Redesigning a nanobody against a bacterial MmcQ/YjbR family DNA-binding protein

The target is a bacterial MmcQ/YjbR family DNA-binding protein: MDLETIRDFALSFKESSEGFPFDSDTLVFKVAGKMFLLVSLEYNPIKMSLKHLPEKGLDYREQYSSVEGAYHMNKTHWSSVVLDGSIDWETLRSWIQDSHDLVVSSLPKYKQKELRGDA

The starting nanobody, numbered sequentially along its chain: QVQLVESGGGSVQAGGSLRLSCAASGYTDNIYFMAWFRQAPGKGDERVAVILVELGLTNYADSVKGRFTISQDNAKNTVYLQMNSLKPEDTALYYCASISHSTGGFDYDNWGQGTQVTVSS

Every structure and binding outcome here is a computational prediction, and none comes from an experiment.

Binder Leu52, in CDR2, rests against target Phe22 and Met35. Does p.Leu52His improve binding? No, predicted binding is weaker, and the starting design remains the baseline. The variant has no reliable pose, but polar histidine plausibly suits these hydrophobic neighbours less well than leucine.

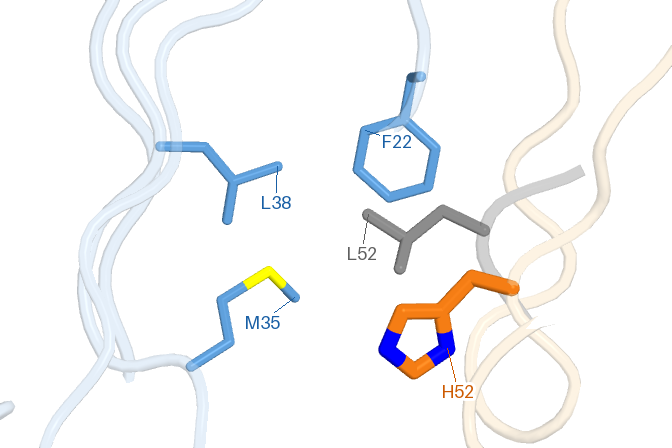
The p.Leu52His site, with the old side chain gray, the new one orange, and target Phe22, Met35 and Leu38 blue. Dashes in these pictures mark polar contacts in a single prediction; the text follows the consensus of the predictions, so the two can differ.

In the binder, CDR1 Tyr32 lies against target Lys30 and Met35, while CDR3 Thr103 has no consistent contact. Keep or toss p.Tyr32Ser/p.Thr103Asn? Keep: predicted binding improves, and this becomes the baseline. Ser32 only grazes target Lys30, and Asn103 brushes Lys30 and Gly33. Such light contacts do not explain the gain, and neither substitution can be credited alone.

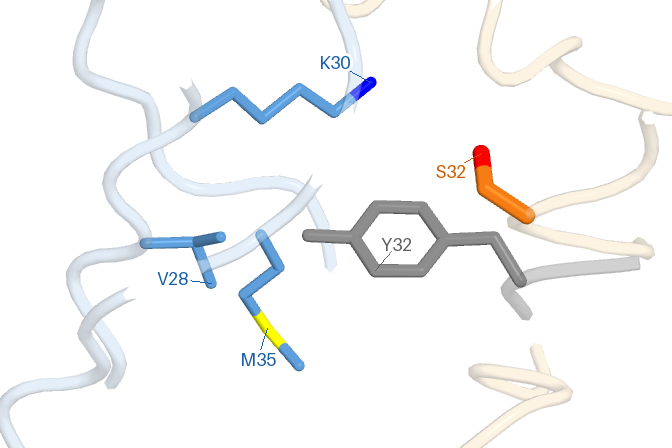
The p.Tyr32Ser substitution beside target Val28, Lys30 and Met35.

Binder Glu54, in CDR2, forms a salt bridge with target Lys51 and a hydrogen bond with Trp78. What happens to binding with p.Glu54Tyr? It is predicted to fall sharply. No dependable pose emerges, though losing the negative charge is a likely cause.

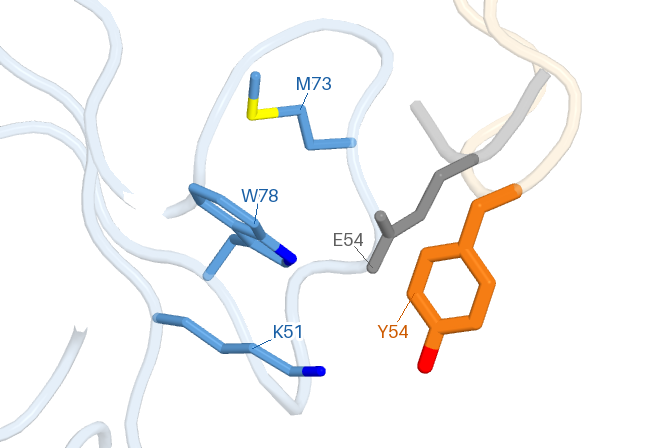
The p.Glu54Tyr substitution near target Lys51, Met73 and Trp78.

Binder Leu55 touches target Met35 and Trp78, and binder Phe106 nestles among target Glu18, Gly19, Pro21, Val28 and Lys30. Does p.Leu55Thr/p.Phe106Gln help? No, computed binding is far worse. The variant cannot be placed with confidence. Making both side chains polar probably sacrifices hydrophobic packing, although their effects cannot be separated.

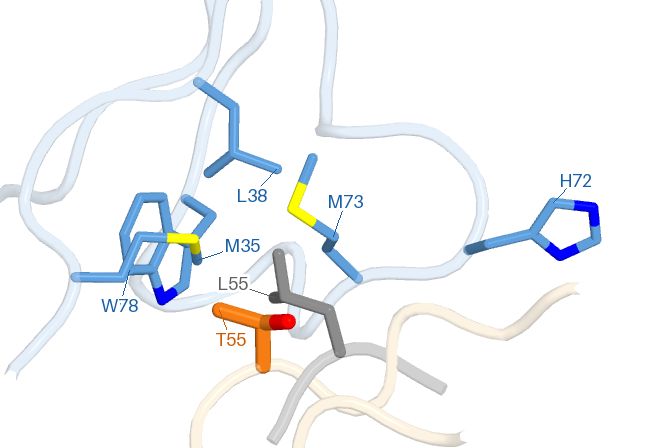
The p.Leu55Thr substitution among target Met35, Leu38, His72, Met73 and Trp78.

The substitution p.Glu54Asp shortens the binder acid that reaches target Lys51 and Trp78. Keep or toss? Keep: modelled binding improves, giving a new baseline. Asp54 pairs with target Lys34 instead. Binder Ser32 gains a hydrogen bond to the backbone of target Gly33, binder His101 meets that same glycine, and the backbone of binder Asn103 bonds to target Lys30. Binder Leu55 loses touch with target Met35. The shorter acid seems to let neighbouring loops settle more favorably.

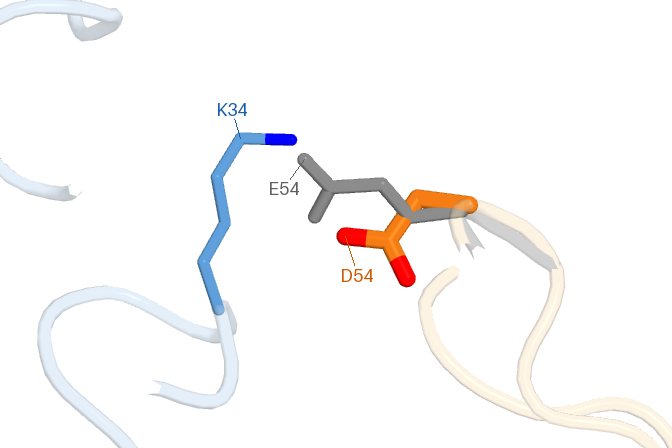
The p.Glu54Asp substitution and target Lys34, with the old binder laid onto the new pose.

Binder Ser32 now hydrogen-bonds to the backbone of target Gly33. How does binding respond to p.Ser32Gln? It is expected to drop steeply. There is no trustworthy pose to inspect, but glutamine may be too long to reproduce serine's close bond.

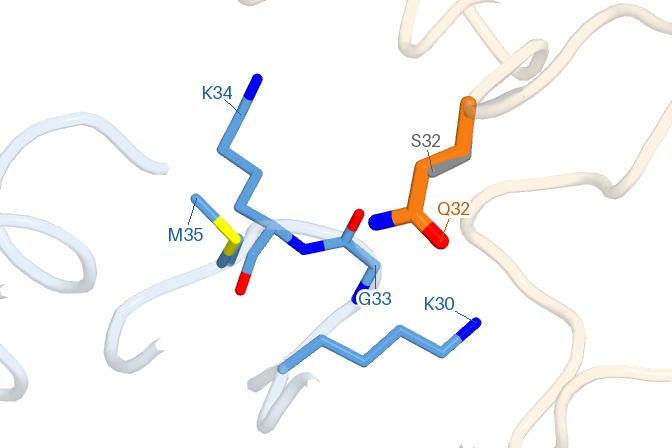
The p.Ser32Gln variant laid onto the earlier pose, near target Lys30, Gly33, Lys34 and Met35.

The backbone of binder Gly105, in CDR3, hydrogen-bonds to target Lys30. Does p.Gly105Asp strengthen binding? No, the prediction is much worse. The pose shifts, leaving Asp105 without a stable contact. Binder Ser32 and Asn103 lose their hydrogen bonds, and binder Leu57 leaves target Met73. The loop probably needs glycine's small size or flexibility, and a nearby lysine does not guarantee a salt bridge.

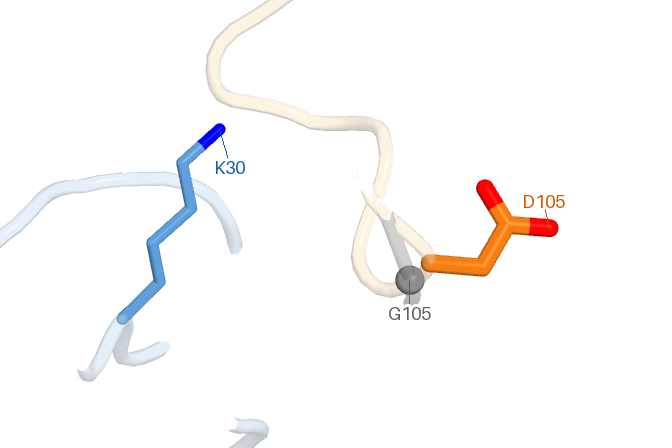
The p.Gly105Asp substitution beside target Lys30.

Binder Gly104 hydrogen-bonds through its backbone to target Ser17. Is p.Gly104Pro one to keep or toss? Keep: predicted binding rises, and proline joins the baseline. The Ser17 bond survives, and binder Leu55 regains target Met35. Proline restricts backbone motion, so it may hold CDR3 in a shape that already fits.

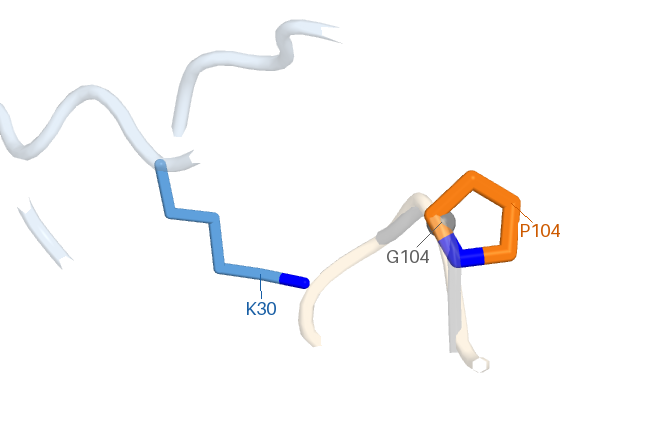
The p.Gly104Pro substitution near target Lys30.

Binder Thr58, in CDR2, only skims target Phe22. What does p.Thr58Ile do to binding? In the prediction it stays about level, so the baseline retains threonine. Ile58 makes the same glancing contact, suggesting that this side chain contributes little.

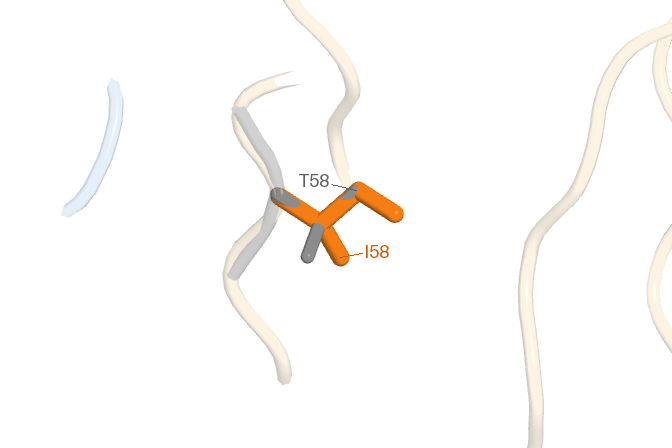
The p.Thr58Ile site, with no target residue close enough to draw.

Binder Phe33, in CDR1, presses against target Pro21 and Phe22. Does p.Phe33Leu make a better binder? No, modelled binding is far weaker. Leu33 retains only Pro21. Although binder Leu55 picks up target Leu38, binder Ser32 loses target Gly33 and the Asp54 salt bridge breaks. The aromatic ring may help position the surrounding interface.

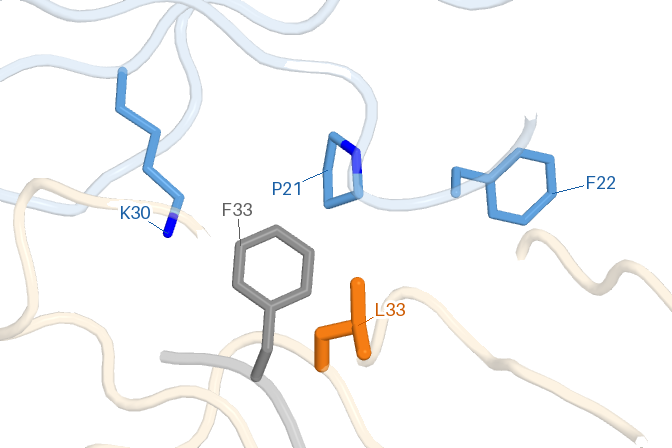
The p.Phe33Leu substitution with target Pro21, Phe22 and Lys30.

With p.Phe33Val, a small branched side chain replaces that same ring against target Pro21 and Phe22. Keep or toss? Toss: predicted binding worsens greatly. Val33 scarcely reaches target Pro21 and Met35. Binder Leu55 gains target Leu38 and Met73, but binder Ser32 loses target Gly33, and binder His101 loses its bond to the target Ala32 backbone. Hydrophobicity without the ring's size and shape appears insufficient.

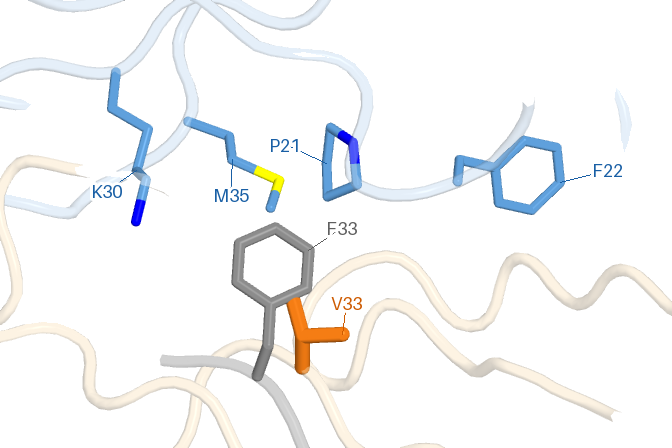
The p.Phe33Val substitution with target Pro21, Phe22, Lys30 and Met35.

Binder Leu52 contacts target Phe22 and Met35. Binder Asn59 also leans on Phe22, hydrogen-bonding to its backbone and to target Asp23. Where does p.Leu52Ile/p.Asn59Lys take binding? Far down, by prediction. Ile52 keeps both partners, while Lys59 still touches Phe22 but trades the hydrogen bonds for a salt bridge with target Glu42. Binder Arg47 gains packing against Phe22, yet binder Ser32 and Asp54 lose target Gly33 and Lys34. The lost polar contacts may outweigh the gains, with either substitution potentially responsible.

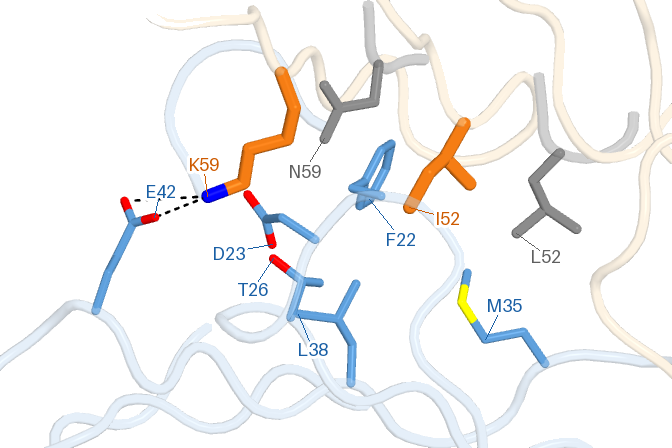
The p.Leu52Ile/p.Asn59Lys substitutions near target Phe22, Asp23, Met35 and Glu42.

Binder Asn59 holds target Phe22 and Asp23, while binder Phe106 covers the patch around target Pro21 and Val28. Does p.Asn59His/p.Phe106Asn improve binding? No, it is predicted to be much poorer. No convincing pose results. Losing the large phenyl ring could explain this, as could disturbing the hydrogen bonds of Asn59.

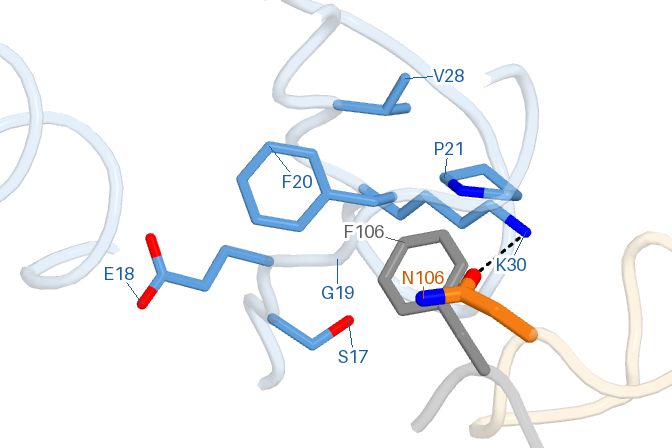
The p.Phe106Asn substitution among target Glu18, Gly19, Pro21, Val28 and Lys30.

The backbone of binder Asn103 bonds to target Lys30, which also borders the patch under binder Phe106. Keep or toss p.Asn103Asp/p.Phe106Tyr? Toss: computed binding deteriorates badly. The pose is uncertain. Tyrosine's hydroxyl may not fit the patch, or the new charge may unsettle CDR3.

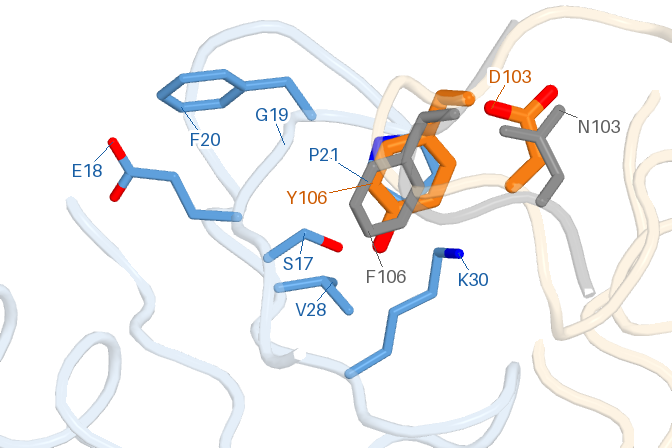
The p.Asn103Asp/p.Phe106Tyr variant laid onto the earlier pose, near target Glu18, Gly19, Pro21, Val28 and Lys30.

Binder Leu52 still sits against target Phe22 and Met35. What happens with p.Leu52Phe? Binding is expected to decline. Phe52 keeps both contacts and adds target Lys34, but binder Ser32 no longer nestles against target Gly33. Like histidine, this ring probably fits the space less well than leucine.

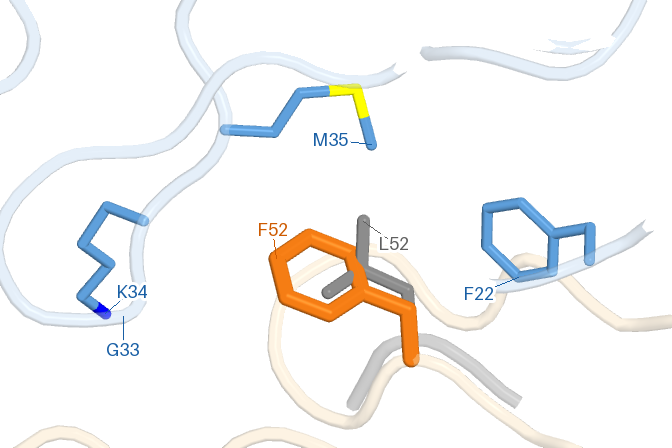
The p.Leu52Phe substitution beside target Phe22, Gly33, Lys34 and Met35.

Binder Asp54 pairs with target Lys34. Does p.Asp54Asn tighten binding? No, predicted binding is far weaker. Asn54 finds no lasting partner, and binder Ser32 loses its bond to target Gly33. Because asparagine is similar in size but neutral, charge is very likely what matters.

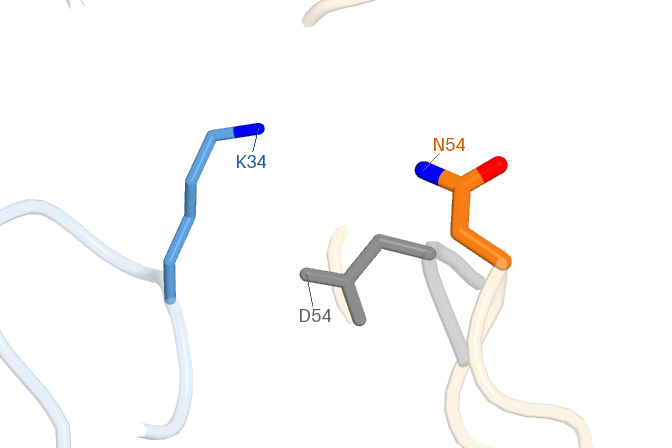
The p.Asp54Asn substitution beside target Lys34.

Binder Leu57, in CDR2, lies among target Phe22, Met35, His72 and Met73. Keep or toss p.Leu57Tyr? Toss: modelled binding falls sharply. Tyr57 exchanges Met35 for target Leu38, binder Leu55 also loses Met35, and binder Ser32 parts from target Gly33. The extra bulk may push the loops out of place.

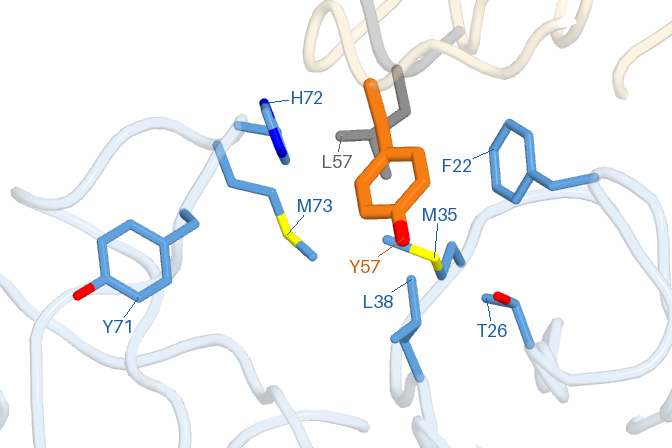
The p.Leu57Tyr substitution among target Phe22, Met35, Leu38, His72 and Met73.

The best design carries p.Tyr32Ser/p.Glu54Asp/p.Thr103Asn/p.Gly104Pro. Its interface is confidently modelled, and it is predicted to bind far better than the starting nanobody: QVQLVESGGGSVQAGGSLRLSCAASGYTDNISFMAWFRQAPGKGDERVAVILVDLGLTNYADSVKGRFTISQDNAKNTVYLQMNSLKPEDTALYYCASISHSNPGFDYDNWGQGTQVTVSS

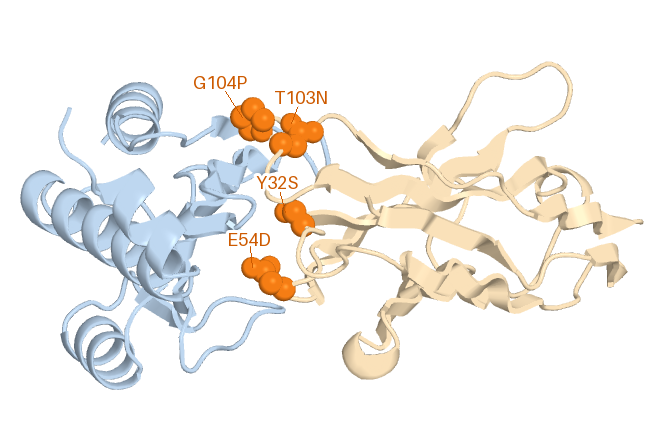
The final complex, with the target pale blue, the binder pale orange, and side chains that differ from the start as orange spheres.

Against this target, the predictions favor closely fitted hydrophobic side chains. Binder Phe33 covers target Pro21 and Phe22, and binder Phe106 fills the patch around target Pro21 and Val28, though Phe106 is only ever changed alongside another residue. Binder Val50, Leu52, Leu55 and Leu57 together cover target Phe22, Met35, His72, Met73 and Trp78.

Around this core, they favor a short acid at binder position 54 for target Lys34, and a small hydrogen-bonding serine at position 32 for target Gly33. Binder Arg47 and Asn59 bond to the target stretch from Pro21 to Asp23, and binder His101 to the backbone of target Ala32 and Gly33. The CDR3 backbone holds target Ser17 and Lys30, and fares best with proline at 104 and glycine at 105.

The predictions argue against removing the binder's charge at 54, shrinking Phe33, putting rings at 52 or 57, or lengthening Ser32 or Gly105. A new contact is seldom expected to pay when it costs the existing bonds to target Gly33 and Lys34.